Q: The target is large ribosomal subunit protein bL17 from a Clostridiales bacterium.

Target sequence: MFGKRKLGKTSAQRKAMLRQQVTDFLRDGKLETTYTRAKEVQPIAEKMIGLAKKGGLANYRNALSFITDEDVAKMLFDETSKKYAERNGGYTRVTRIGVRRGDAAEMAVIELV

Starting minibinder: SEEEELEAALEEARRLLDILKYIEEYVSDEEKKSKIMFLAIDLEIFLKDDFDEDDIEEIEQEIQETIQKLEDILQ

Predicted complex (target, then binder):
Amino acid sequence: MFGKRKLGKTSAQRKAMLRQQVTDFLRDGKLETTYTRAKEVQPIAEKMIGLAKKGGLANYRNALSFITDEDVAKMLFDETSKKYAERNGGYTRVTRIGVRRGDAAEMAVIELV
Amino acid sequence: SEEEELEAALEEARRLLDILKYIEEYVSDEEKKSKIMFLAIDLEIFLKDDFDEDDIEEIEQEIQETIQKLEDILQ
Repeated sequence: MFGKRKLGKTSAQRKAMLRQQVTDFLRDGKLETTYTRAKEVQPIAEKMIGLAKKGGLANYRNALSFITDEDVAKMLFDETSKKYAERNGGYTRVTRIGVRRGDAAEMAVIELV
Repeated sequence: SEEEELEAALEEARRLLDILKYIEEYVSDEEKKSKIMFLAIDLEIFLKDDFDEDDIEEIEQEIQETIQKLEDILQ
């Protein structure tokens, strides 16, 4: 018997997809996706904002190891971080927006507060 | 059994994740601190996959690679 055939993505593909979704969310301030994906994006996005509030070149370079677009990383450190300077956590909100008709997937919007 | 081996490998990976989060809190160097944070994010993403007994080698390799990266950061 051949080994298990994964019908989904490998761990590396999943990481790449999640990196892009986090980058897109930070760029746009809003992402419509499934509820499960929104809950995966949310804690990472909050950690990115927290890192950007600390600032500094070393943290910026480390953020680039995850964020796939340098312009987004720059905006995060220069603009987004200042918006949340006086807030400690809770930078994002996930709102359920109903079930998609075709496959009944529960949909959600994650957005910057 | 292979099921027990799978669970042991996953348990080891989860303990490593806890260790990364703990070390991150105590490391004072901000560059090292953020590197450990991203290493923990990577491992946490890995662990959200569905695994079976065919994945034991992959899990063990991820553990070894994560430990090596942590050691490199802490040097």

A: All structures and binding outcomes here are computed, not measured.

Q: What does S34→N/D49→V do to the binder?

A: Predicted affinity is far lower. Binder S34, in helix 2, hydrogen-bonds to target N59 and N62, while loop residue D49 forms a salt bridge with target R14. Asparagine may be too long for serine's place, but the variant has no reliable docked model, and either mutation could be responsible.

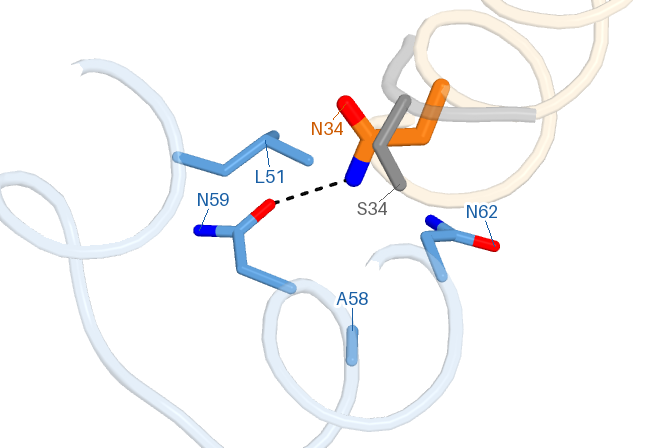
S34→N near target L51, A58, N59 and N62, with the old side chain gray, the new one orange and target residues blue. Each close-up shows one of several predicted models, with close polar atoms joined by dashes; the text goes by what most predictions agree on, which may be fewer bonds.

Q: How about S34→A/I45→S?

A: This is expected to be a much weaker binder. Alanine lacks the hydroxyl that S34 offers the target's asparagines. Serine, further along helix 2, removes the hydrophobic bulk that I45 rests against target K15, L18 and I44. Both losses plausibly matter, though the placement is too uncertain to tell.

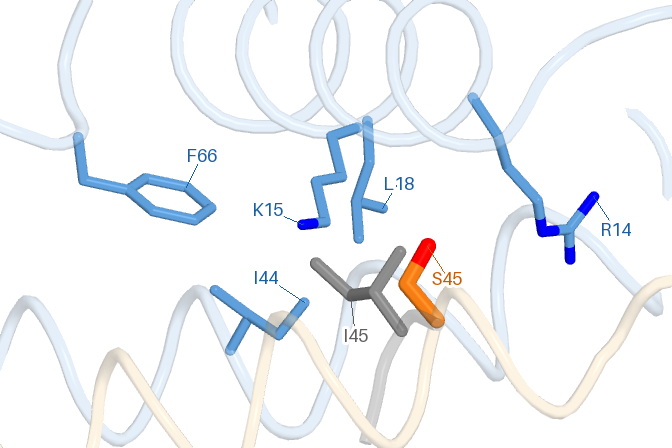
I45→S with target R14, K15, L18, I44 and F66.

Q: And E44→D/K48→G?

A: The pair is computed to be favorable and becomes the parent sequence. In helix 2, binder E44 only grazes target K47, and binder K48 grazes target E40. Both replacements instead lie lightly against target R14. Removing a positive charge near that arginine might help, but such faint contacts do not explain the gain.

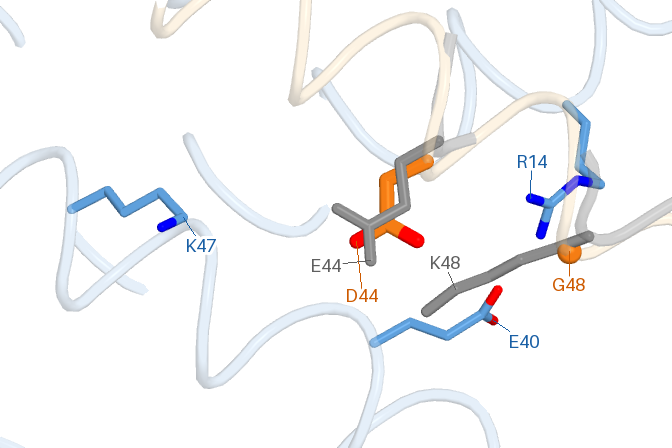
K48→G and E44→D with target R14, E40 and K47.

Q: What happens with F38→S?

A: It is predicted to be severely damaging. The ring of binder F38, in the middle of helix 2, nestles among target M48, L51, N62, A63 and F66. A small, polar serine cannot fill that largely hydrophobic pocket, and no convincing complex emerges. This single mutation suggests that F38 is an anchor.

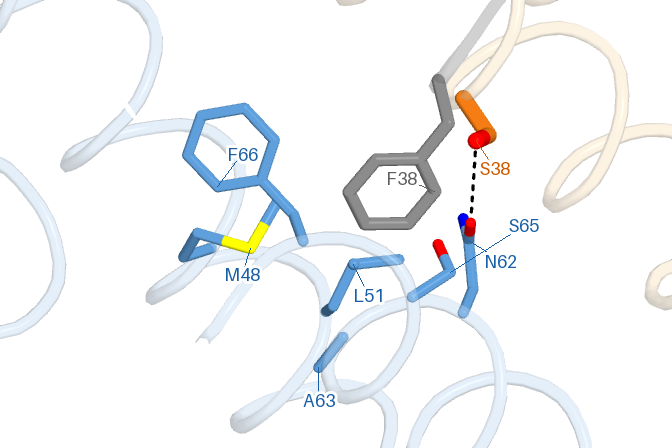
F38→S with target M48, L51, N62, A63, S65 and F66.

Q: How does F46→K/D55→G fare?

A: It is expected to hurt badly. Binder F46 leans on target S11, and D55, in helix 3, brushes target K6 in this parent. The mutations add positive charge and remove negative charge beside a basic stretch of the target, while glycine may loosen the helix. These are only inferences, since the variant cannot be placed reliably.

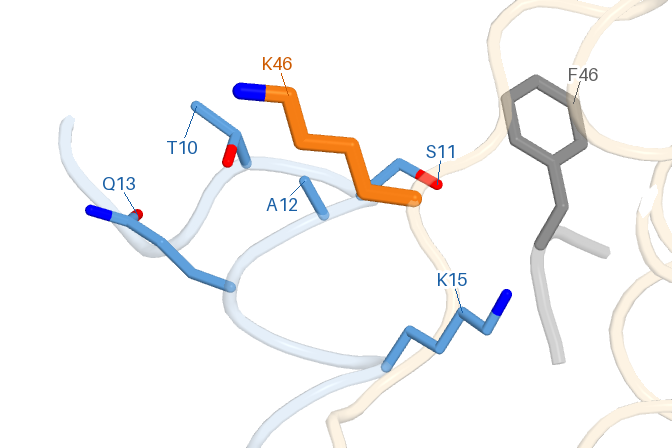
F46→K near target S11 and K15, with the variant laid onto the earlier design's pose.

Q: What about I45→V/F46→Y?

A: Predicted affinity is much lower. In the parent, binder I45 contacts target K15, L18, I44 and F66, and makes a hydrogen bond involving backbone with target R14. Valine shortens its reach, while tyrosine adds a hydroxyl to the ring beside target S11. The fit may be tight here, but no trustworthy model shows which mutation disturbs it.

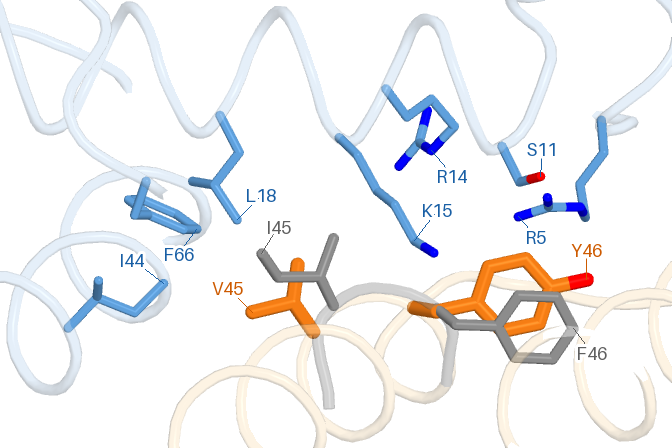
I45→V and F46→Y with target S11, R14, K15, L18, I44 and F66.

Q: What comes of K35→E/D54→W?

A: The pair is computed to be unfavorable. Binder position 35, in helix 2, only skims target N62, whether lysine or glutamate. Binder D54, in helix 3, has no consistent partner, and tryptophan merely brushes target G3. The contacts leave the decline unexplained.

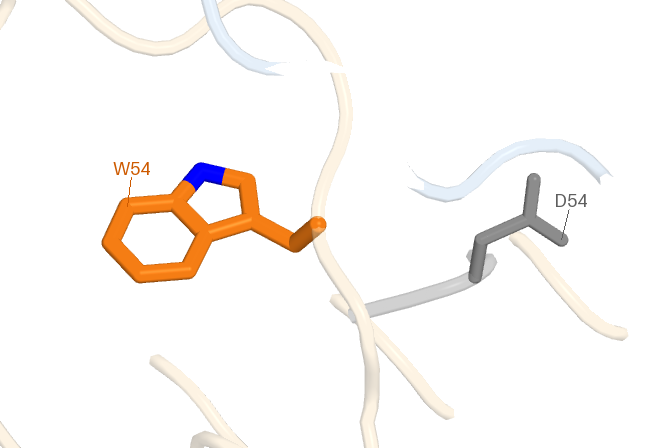
D54→W, with the old binder laid onto the new pose and no target residue close enough to draw.

Q: And E30→Q/M37→Q?

A: These mutations are predicted to be highly damaging. Binder E30, early in helix 2, forms a salt bridge with target K54 and a hydrogen bond with target N59. Binder M37 lies against target K47 and L51. Glutamine removes the charge from one site and makes the other polar. Either could explain why the docking becomes uncertain.

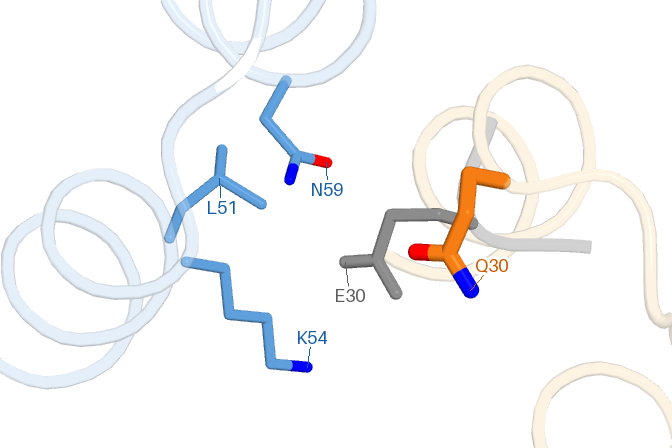
E30→Q with target L51, K54 and N59.

Q: What does D49→A do?

A: Predicted affinity is higher, and the mutation joins the parent sequence. The binder's loop gives up its salt bridge to target R14, which alanine hardly reaches, while binder E58 in helix 3 gains a hydrogen bond to target S11. An exposed salt bridge can contribute little once the cost of shedding water is paid, and the smaller residue may let helix 3 settle closer.

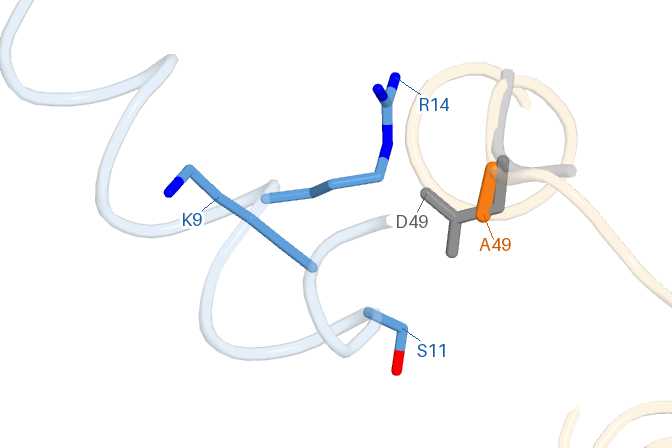
D49→A with target K9, S11 and R14.

Q: How about E30→L/S34→Y?

A: A far weaker binder is expected, with no dependable pose. Leucine cannot reproduce binder E30's polar bonds to target K54 and N59. Tyrosine puts a large ring where little S34 fits against target N59 and N62. Lost pairing and crowding are both plausible causes.

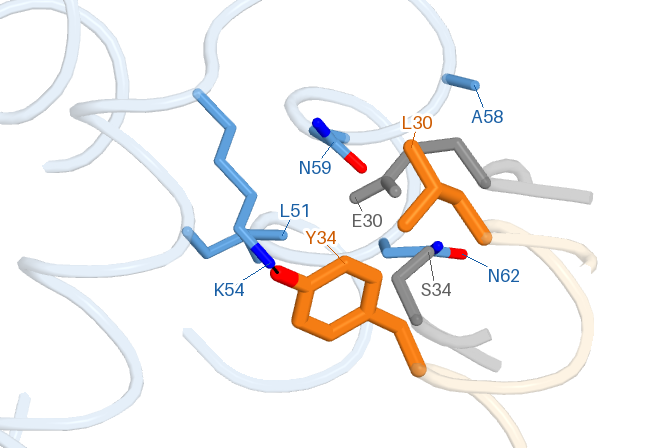
S34→Y and E30→L with target L51, K54, A58, N59 and N62.

Q: What is the effect of E30→D/D52→W?

A: It is expected to hurt. Aspartate keeps binder E30's charge but loses the salt bridge to target K54 and only grazes target N59, suggesting that length matters. Binder loop residue D52 has no regular partner, whereas tryptophan rests against target K6. Binder D54 and E58 also gain salt bridges to target R5 and K6, respectively, yet these additions do not compensate.

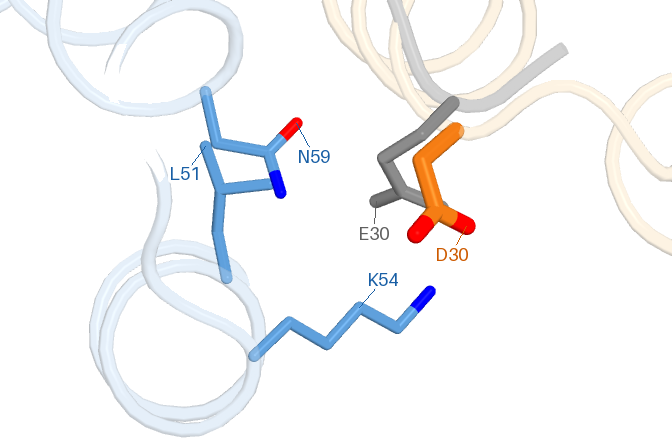
E30→D with target L51, K54 and N59.

Q: And I45→L/D55→Y?

A: The pair is computed to be strongly unfavorable. Leucine keeps binder I45's backbone hydrogen bond with target R14 and its contacts with target K15 and I44, but no longer fits against R14, L18 or F66. Tyrosine replaces binder D55's salt bridge to target K6 with simple contact, and binder E58 loses its bond to target S11. Isoleucine's branching may suit this hollow better, although the mutation at 55 could share the blame.

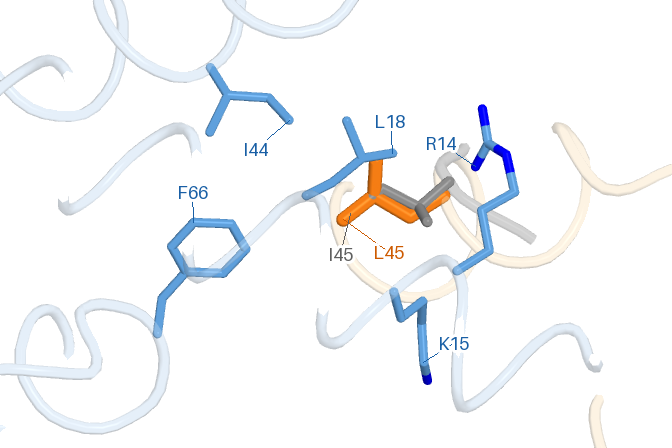
I45→L with target R14, K15, L18, I44 and F66.

Q: What happens with E30→R?

A: Predicted affinity is lower. The salt bridge to target K54 and the hydrogen bond to target N59 disappear, leaving only a glancing contact with N59. Arginine also brings positive charge toward the lysine. This isolated mutation supports the inference that glutamate's bonds are useful here.

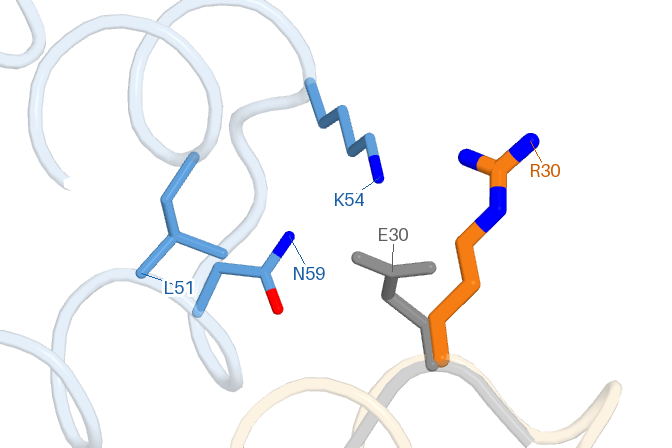
E30→R with target L51, K54 and N59.

Q: How does E31→D/A49→I fare?

A: It is predicted to be advantageous, giving a new parent sequence. In helix 2, binder D31 keeps the contact with target A58 and the backbone hydrogen bond with target N62, and adds a further hydrogen bond to N62. In the loop, I49 trades alanine's faint touch on target R14 for contact with target L7 and S11.

Binder F46, F51 and D55 now meet target L7 too, suggesting a hydrophobic cluster around that leucine. Binder S34 sits less snugly against target N62, and binder E58 loses its bond to target S11. Either mutation could supply the net gain.

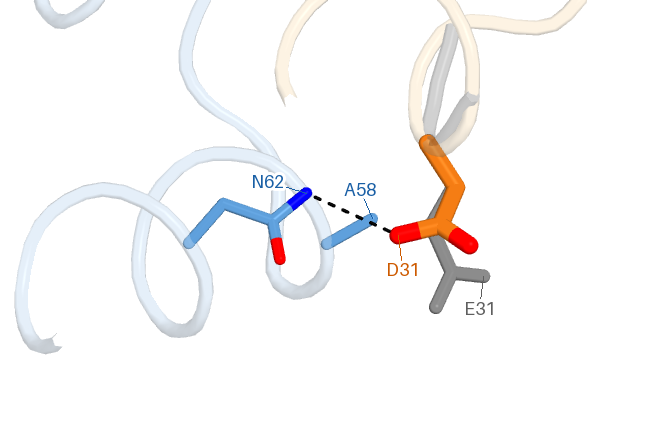
E31→D with target A58 and N62.

Q: What about D42→A/D55→F?

A: Predicted affinity is far lower, and the binder has no well-defined placement. Binder D42, in helix 2, forms a salt bridge with target K15. Binder D55 now pairs with target R5 and touches target L7. Neither replacement carries a charge, so the binder probably loses complementarity to this basic surface.

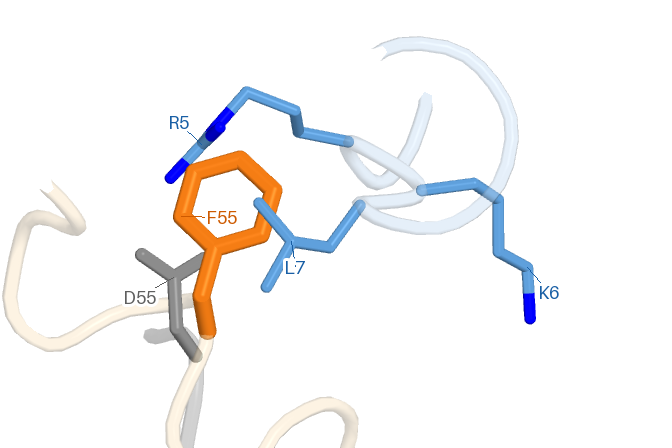
D55→F near target R5, K6 and L7, with the variant laid onto the earlier design's pose.

Q: And F46→H/G48→A?

A: This is expected to be a much weaker binder. Histidine is more polar than binder F46, which lies against target L7 and S11. Alanine adds a methyl group where G48 just brushes target R14, and restricts the backbone near the end of helix 2. With no credible complex, their effects cannot be separated.

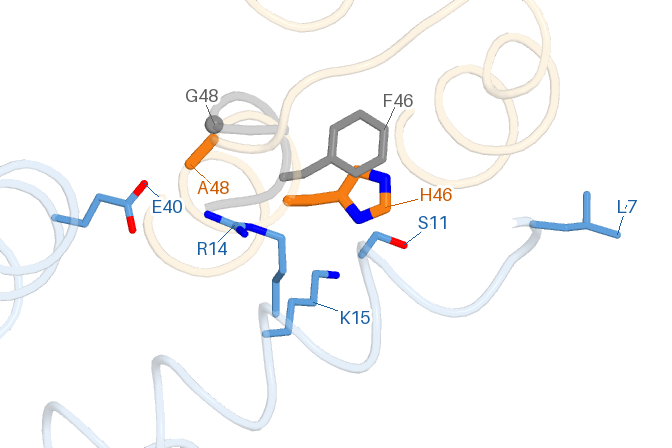
F46→H and G48→A with target L7, S11, R14, K15 and E40.

Q: Which design is best overall?

A: It carries E31→D/E44→D/K48→G/D49→I relative to the start, and is expected to be a far stronger binder, with a confidently modelled interface.

Its sequence is: SEEEELEAALEEARRLLDILKYIEEYVSDEDKKSKIMFLAIDLDIFLGIDFDEDDIEEIEQEIQETIQKLEDILQ

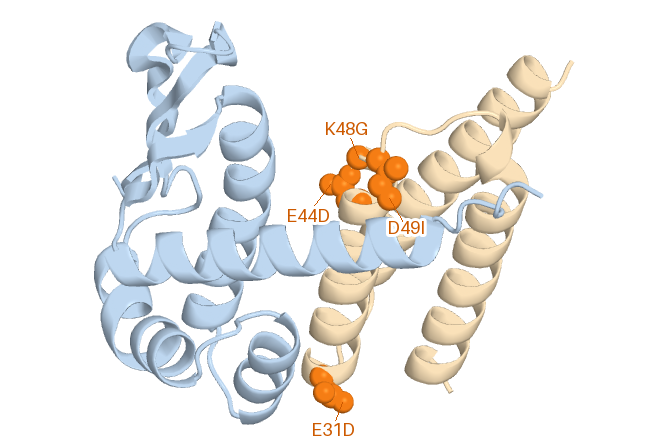
The final complex, with the target pale blue, the binder pale orange and side chains that differ from the start as orange spheres.

Q: What does this target want from a binder?

A: The predictions favor a helix with a hydrophobic center and polar partners around it. Binder F38 supplies a large ring for the pocket formed by target M48, L51 and F66. Binder M37 and I41 extend that surface, and I45 fits beside target L18 and I44.

At one end, the models favor glutamate at binder position 30 for target K54, a small hydroxyl at 34 for target N59 and N62, and aspartate at 31 for N62. At the other, binder F46, I49 and F51 gather around target L7, with a hydrophobic residue preferred over aspartate at 49. Binder D42 pairs with target K15, and D52 and D55 with target R5.

The clearest things to avoid are a small polar residue at binder position 38 and a positive charge at 30. Replacing S34, M37, D42, I45, F46 or D55 also looks risky, though that evidence comes from paired mutations. Extra salt bridges alone do not ensure higher predicted affinity.